# Mutational analysis of a minibinder against a ribosomal-protein-alanine N-acetyltransferase

The target is the ribosomal-protein-alanine N-acetyltransferase of *Maritalea*.

Target sequence: MTLPNILFETERLICRPFEETDFEDLLALQSDKRVYQYVGNGQPLSSDQVRLWIDRSRKNIEINGFGTGAIVYKGQNDLIGWAGYVQPPEQETEIIYGLSEAEWGKGLGTEIVQGLVNAARGRYQIWPLHASVDPENSRSISLLKKLGFELFAKTKDEDGLDTDIYQLNA

Starting binder sequence: MSEREELREAALEVLRERFERRGVRFSRESADKYDIEIIIDARTDGRVEVYFFYPGGPPFVVRFPDVEELRRVLERSVQ

Folding the sequences together gives this model.
């Protein structure tokens, strides 16, 4: 196994590869509508899907050197969120991130996205970055704009729902 | 074509329709090229769920009331 211990680090947080012990925490988040409504096609994930996501994310990092992992507080190991990069067919690399509702309002969302941006520019050499956001997700839009993302396209997702694509250049 | 192969072809057609709505040409080879994993879950109550995993991301799911509705996706595409 050649997985790194840390994918990126911020002031308070570490992003690390998923571990088997993340299963219960990740499943709980993917069962919370306030969290999952903006993940994938807005549907909850089953136990088998969460396990597959963990396994595929670990292999993706092992093969490509970057991907998606668990967000934890430094010095702790309980998963409070996730963050990483997704590569949709024929599109720029997108950032994804999510955070337990209990952790909202602490500036952690901004910190996570800044960490993704810094790692993409430095360690991983990924640009431009995209973020696909539901137009009604005003929290994410405000966060992205604060970090310099600009509206790139207004489009439809694969289910025909409105989706705004934000872009950050190198 | 076996039933398993037929259902996989139907799942690929689901994916093709979705990508082509975005202007992305998609073929059966595209799933391998983009490392998209496709899982077909036939539930005991007869429902069918099709999961699609991009690299790095959680799956998105398309649900069908039964296997015949999934098959009809493929039948429509041949027209």
């Amino acid at each position: 196994m050649t997985l790194p211990n840390i994918l990126f680090e911020t002031e308070r947080l570490i992003c690390r590869p998923f571990e088997e012990t993340d299963f219960e925490d990740l499943l709980a988040l993917q069962s919370d509508k306030r969290v999952y409504q903006y993940v994938g096609n807005g549907q909850p994930l089953s136990s088998d899907q969460v396990r597959l996501w963990i396994d595929r994310s670990r292999k993706n990092i092992e093969i490509n050197g970057f991907g998606t992992g668990a967000i934890v507080y430094k010095g702790q190991n309980d998963l409070i969120g996730w963050a990483g990069y997704v590569q949709p067919p024929e599109q720029e690399t997108e950032i994804i991130y999510g955070l337990s509702e209990a952790e909202w309002g602490k500036g952690l969302g901004t910190e996570i996205v800044q960490g993704l941006v810094n790692a993409a520019r430095g360690r991983y050499q990924i640009w431009p970055l995209h973020a696909s956001v539901d137009p009604e997700n005003s929290r994410s839009i405000s966060l992205l704009k604060k970090l310099g993302f600009e509206l790139f396209a207004k489009t439809k997702d694969e289910d025909g729902l409105d989706t705004d694509i934000y872009q950050l250049n190198a | 074509m076996s039933e398993r192969e037929e259902l996989r072809e139907a799942a690929l057609e689901v994916l093709r329709e979705r990508f082509e709505r975005r202007g992305v040409r998609f073929s059966r080879e595209s799933a391998d090229k983009y490392d998209i994993e496709i899982i077909i879950d036939a539930r005991t109550d007869g429902r069918v769920e099709v999961y699609f995993f991009y690299p790095g991301g959680p799956p998105f799911v398309v649900r069908f009331p039964d296997v015949e509705e999934l098959r009809r996706v493929l039948e429509r595409s041949v027209q």

Nothing here is measured: all structures and effects on binding are computational predictions.

## 1. P58→I

In the starting binder, loop residue P58 rests against target V39 and W53. With isoleucine there, the modelled interface improves, and this mutant becomes the running best. I58 retains target W53 and exchanges V39 for L45, suggesting that a branched aliphatic group fills this hydrophobic patch better. Elsewhere, binder R43 gains a salt bridge to target D48, while binder D35 loses its bridge to target R56.

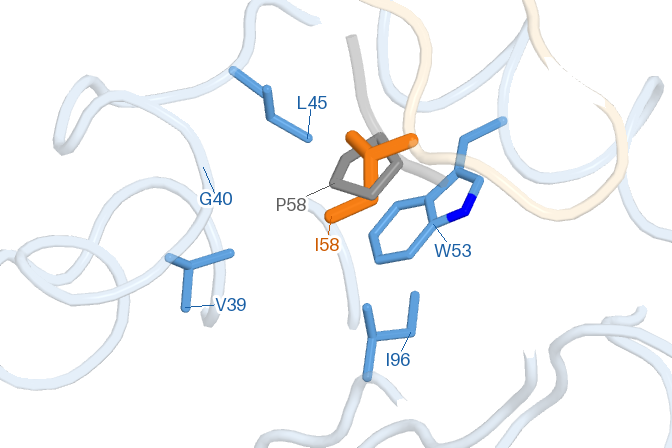
P58→I beside target V39, L45, W53 and I96, with the old side chain gray, the new one orange and target residues blue. In every panel, a dashed line is a polar contact in that particular model; the text follows the consensus of the predictions, so the two can differ.

## 2. F19→P/E37→D

Binder F19, in the first helix, contacts target P89, and binder E37, on the first strand, forms a salt bridge with target R56. The mutant ranks far lower and is discarded. It cannot be placed reliably on the target. Proline probably disrupts the helix, although this mutant does not separate the two mutations.

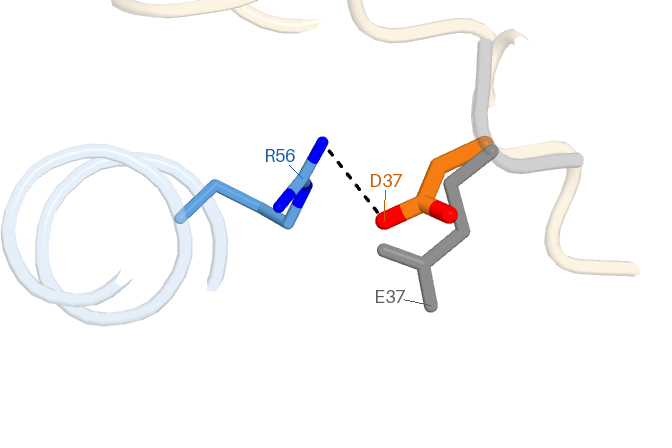
E37→D with target R56.

## 3. R22→S

From the first helix, binder R22 hydrogen-bonds to target Q91 and pairs with the charge of E158. Predicted affinity is essentially unchanged, so arginine stays. Serine lies against target D157 and E158 without either polar interaction, which implies that those bonds contribute little on balance.

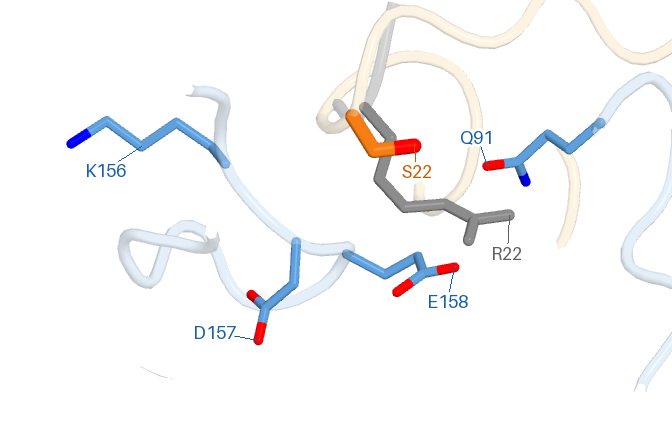
R22→S near target Q91, D157 and E158.

## 4. Y34→L

Binder loop residue Y34 covers target P89 and E90 and hydrogen-bonds to the latter. Leucine is inferior by the score and is not retained. It still touches P89 but loses E90, so the reach and hydroxyl group of tyrosine appear useful at this partly polar surface.

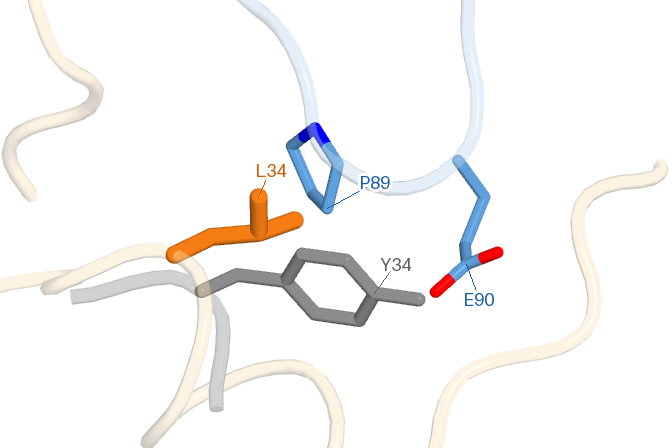
Y34→L beside target P89 and E90.

## 5. P55→A

The backbone of binder loop residue P55 hydrogen-bonds to that of target Q87. The mutation is predicted to destabilize the complex, and proline is kept. Because the bond persists with alanine, the contacts do not explain the result. Proline may help by holding the loop in shape.

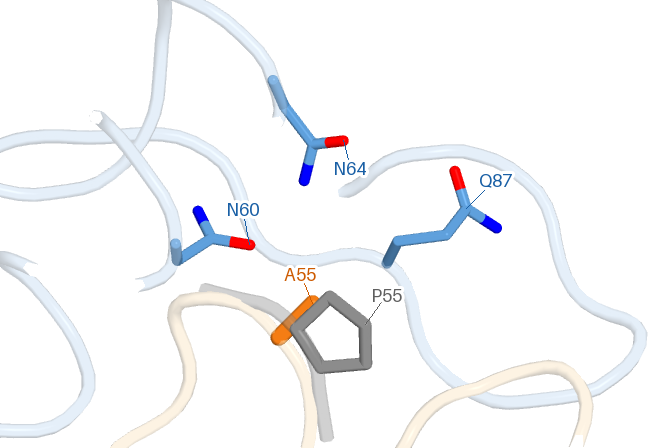
P55→A near target N60, N64 and Q87.

## 6. V78→A

Binder V78, in the second helix, has no persistent contact with the target. The mutant ranks about level with the running best and is not adopted. Alanine makes no lasting contact either, consistent with a position outside the interface.

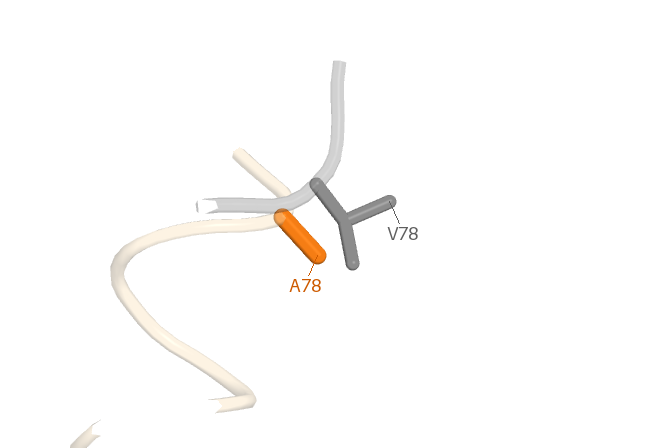
V78→A, with no target residue close enough to be drawn.

## 7. D41→F/F53→Q/V78→A

Of these binder residues, only F53 on the second strand steadily engages the target, at L52 and R56. Predicted affinity increases, and all three mutations are carried forward. Q53 gives up target L52 but adds a hydrogen bond to R56, while neither F41 nor A78 finds a stable partner. Binder D35 recovers its salt bridge to target R56, and the backbone of binder G56 bonds to target N60. Since V78→A alone is neutral, the gain probably involves one or both of the other mutations.

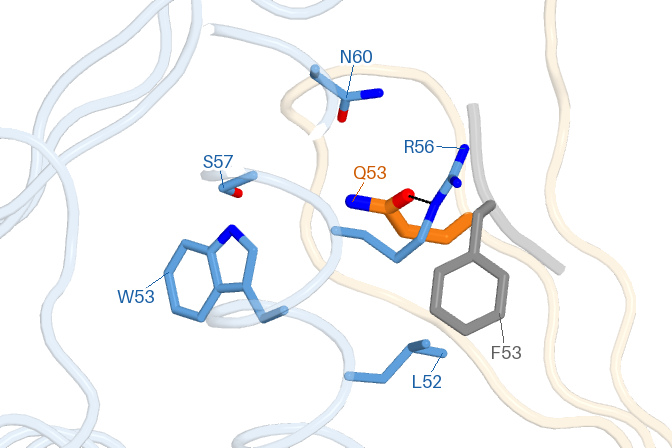
F53→Q among target L52, W53, R56, S57 and N60.

## 8. F19→L

Binder F19 leans on target P89 from the first helix. The leucine mutant ranks higher and becomes the running best. L19 preserves that contact, and new ones join binder V24, K33 and P55 to target Q91, E90 and Q87, respectively. A smaller hydrophobic residue that favors helices may let the binder settle more closely around this target loop.

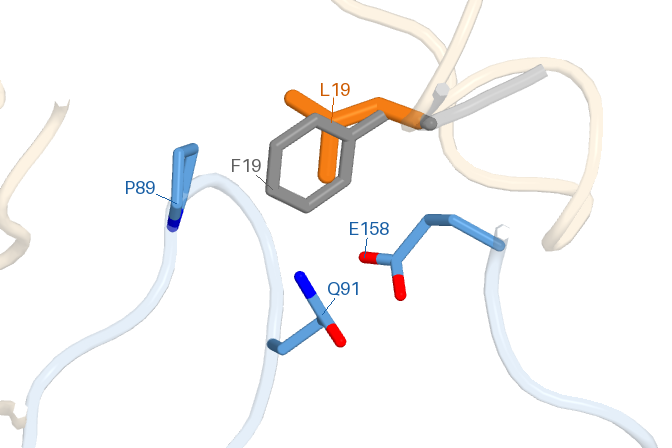
F19→L near target P89, Q91 and E158.

## 9. R22→L/P59→M

Binder R22 forms a salt bridge with target E158. Binder loop residue P59 lies against target L52 and W53, and its backbone bonds to Q49. By the score, the mutant is greatly inferior, and it is dropped. No dependable binding arrangement emerges. The earlier tolerance of serine at position 22 casts suspicion on the loss of proline, although leucine could also contribute.

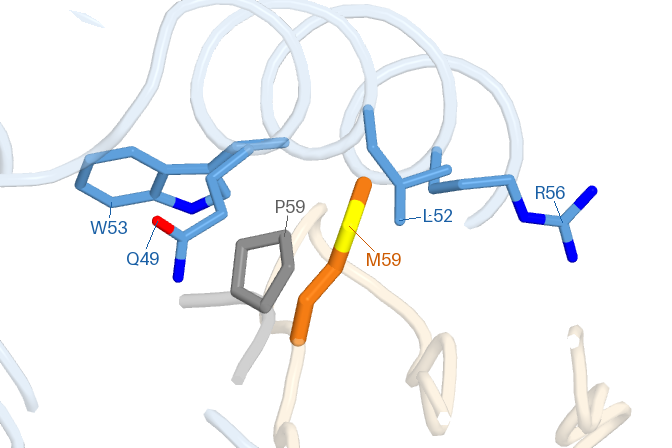
P59→M, superimposed on the earlier design's pose, with target Q49, L52, W53 and R56.

## 10. F26→E/G56→F

Both positions lie in binder loops: F26 touches target P89, and the G56 backbone hydrogen-bonds to target N60 and T68. The modelled interface deteriorates sharply, leaving the running best in place. E26 only grazes target E90, a like charge, while F56 presses against target N64, F66, G67 and Q87. The binder shifts, and its K33 and Y34 lose interactions with target E90. Either the added charge or the added bulk could be responsible.

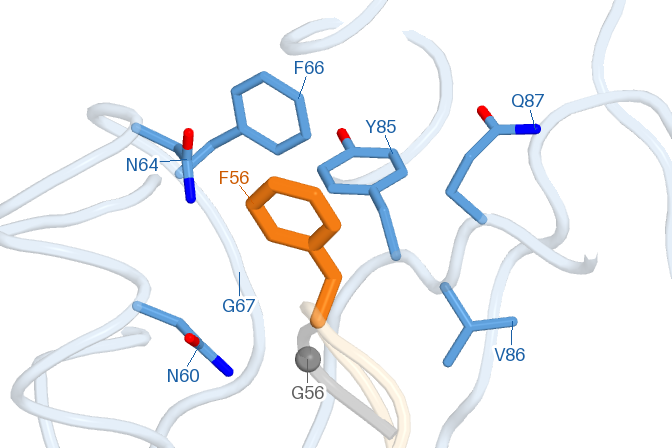
G56→F among target N60, N64, F66, G67 and Q87.

## 11. G56→F

Here binder G56, with its backbone bonds to target N60 and T68, is mutated alone. Predicted affinity decreases greatly, and glycine is retained. F56 keeps the T68 bond and contacts target N60, N64, F66 and Q87, but binder F26 parts from target P89. This mutation thus suffices for a large penalty despite its extra contacts, probably because the loop needs the small size or backbone freedom of glycine.

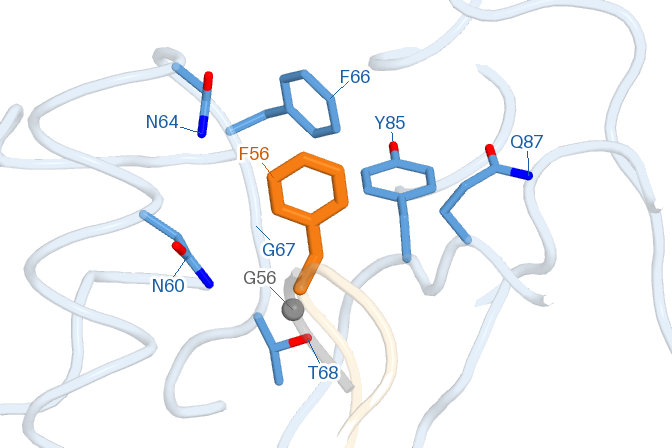
G56→F with target N60, N64, F66, T68 and Q87.

## 12. Y51→F

On the second strand, binder Y51 lies across target D48, Q49 and L52. Removing its hydroxyl leaves the ranking about the same, and the running best stands. F51 keeps target Q49 and L52, which binder F41 now also reaches. Losses elsewhere, including the contact of binder I58 with target L45, may offset that gain.

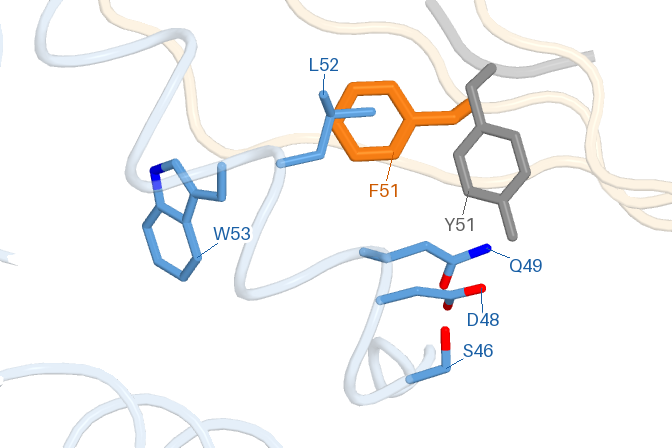
Y51→F beside target D48, Q49 and L52.

## 13. I39→T

Binder I39, on the first strand, meets target L52. The predicted stability of the complex hardly changes, and isoleucine remains. The smaller, more polar threonine merely brushes L52, while binder Y54 and F60 gain contacts with target E158. The original contact appears either minor or readily compensated.

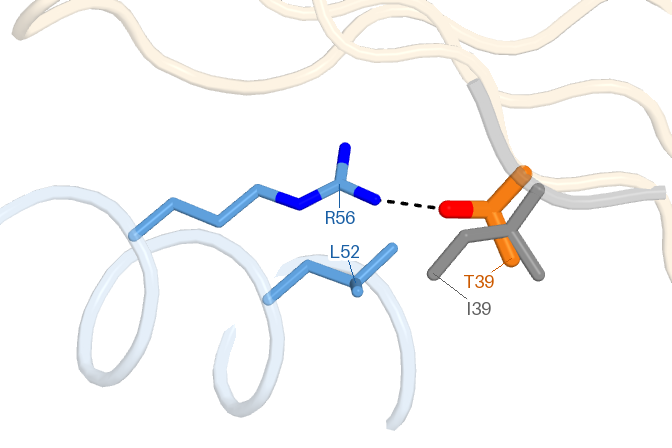
I39→T near target L52 and R56.

## 14. E37→D/Y51→F

Binder E37 forms a salt bridge with target R56, and binder Y51 contacts target D48, Q49 and L52. Together the mutations are predicted to stabilize the complex, and both enter the running best. D37 maintains the bridge with a shorter side chain, while binder F51 and F41 share target Q49 and L52. Binder R21 also reaches target E158, although binder R18 loses its bridge to target D159.

Because Y51→F alone is neutral on the same background, aspartate appears to make the difference, at least alongside F51, perhaps by holding its charge with less flexibility. This also points to F19→P as the likelier cause of the decline in mutant 2.

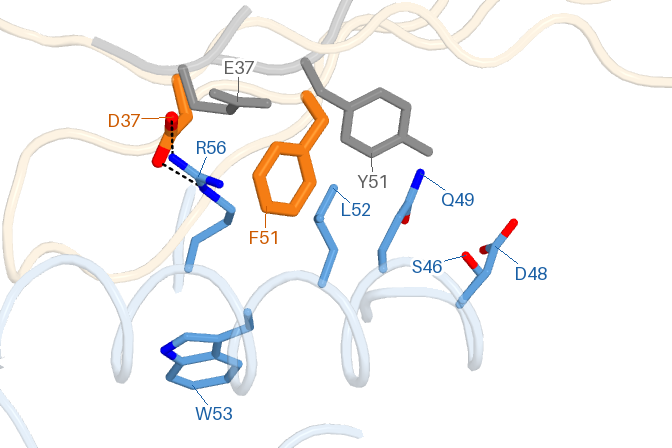
Y51→F and E37→D with target D48, Q49, L52 and R56.

## 15. P59→S

In the running best, binder P59 nestles against target L45 and W53. Serine ranks far lower and is rejected. The binder's position becomes too uncertain to assign contacts, as it does in the mutant containing P59→M. Both results suggest that this loop depends on the rigid, nonpolar proline ring.

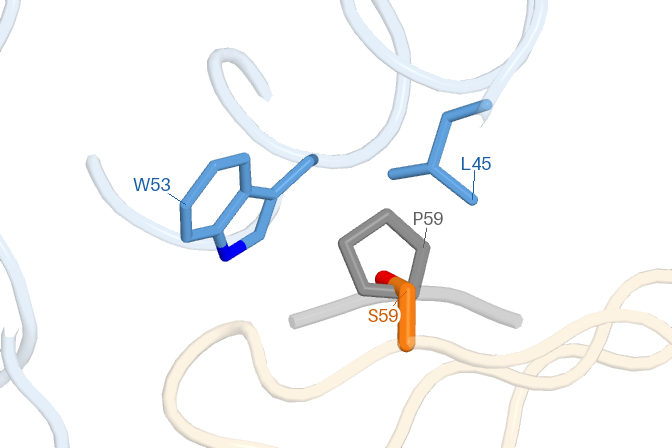
P59→S beside target L45 and W53.

## 16. F41→G

Binder F41, on the first strand, now covers target D48, Q49 and L52. With glycine the modelled interface deteriorates, so phenylalanine stays. G41 has no lasting contact, binder R43 loses target S46 and D48, and binder E49 loses its bond to target Q49. The ring probably both buries surface and supports these polar neighbors, and glycine may also loosen the strand.

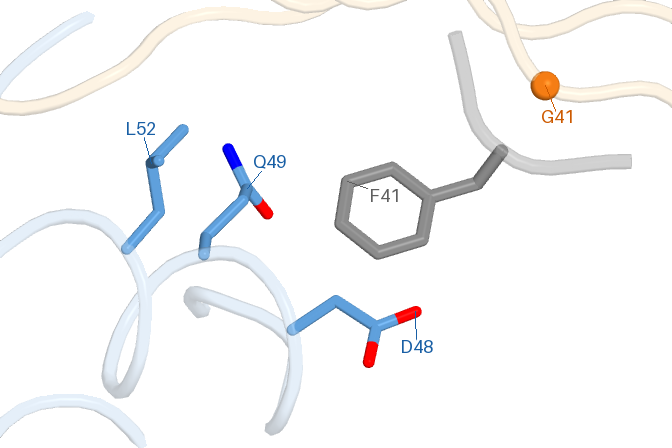
F41→G near target D48, Q49 and L52.

## 17. Y54→S

Binder loop residue Y54 sits against target V86, P88 and P89. The mutation is predicted to destabilize the complex severely and is not kept. Serine makes only glancing contact with target V86 through P89, and binder F41 loses target Q49 and L52. A large ring seems necessary to cover this nonpolar stretch and may help seat the rest of the binder.

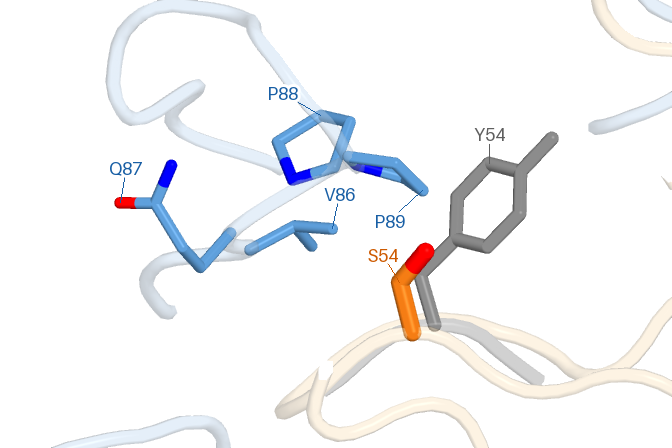
Y54→S alongside target V86, Q87, P88 and P89.

## The final design and what the target favors

The best design overall is mutant 14, which carries F19→L/E37→D/D41→F/Y51→F/F53→Q/P58→I/V78→A. It ranks far higher than the starting binder, and its interface is predicted with confidence.

Final binder sequence: MSEREELREAALEVLRERLERRGVRFSRESADKYDIDIIIFARTDGRVEVFFQYPGGIPFVVRFPDVEELRRVLERSAQ

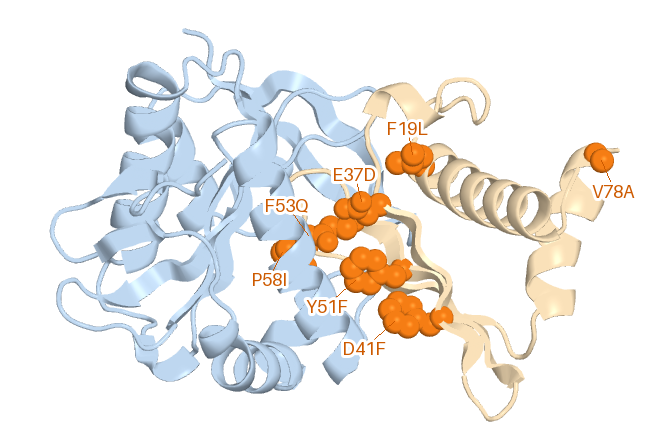
The final complex, with the target pale blue, the binder pale orange and side chains that differ from the start as orange spheres.

The predictions favor a binder built around its loop at positions 54 to 59. Aromatic Y54 covers target V86, P88 and P89, while P55 and G56 present backbone groups to target Q87 and T68. Aliphatic I58 occupies the patch formed by target V39, W53, W82 and I96, and P59 adjoins target L45 and W53.

Around target P89 and E90, the predictions prefer leucine at binder position 19 and tyrosine at 34. Along the target helix spanning D48 to S57, they favor phenylalanine at binder position 41 and a short acidic side chain at 37, facing target R56, in combination with binder F51. Binder Q53, which finally bonds to target S57, suits this polar edge, although its own contribution is never isolated.

Binder positions 22, 39 and 78 tolerate the smaller residues tried singly. The predictions argue against bulk at 56, replacing proline at 55 or 59, removing the rings at 34, 41 or 54 and, less certainly, placing proline within the first helix.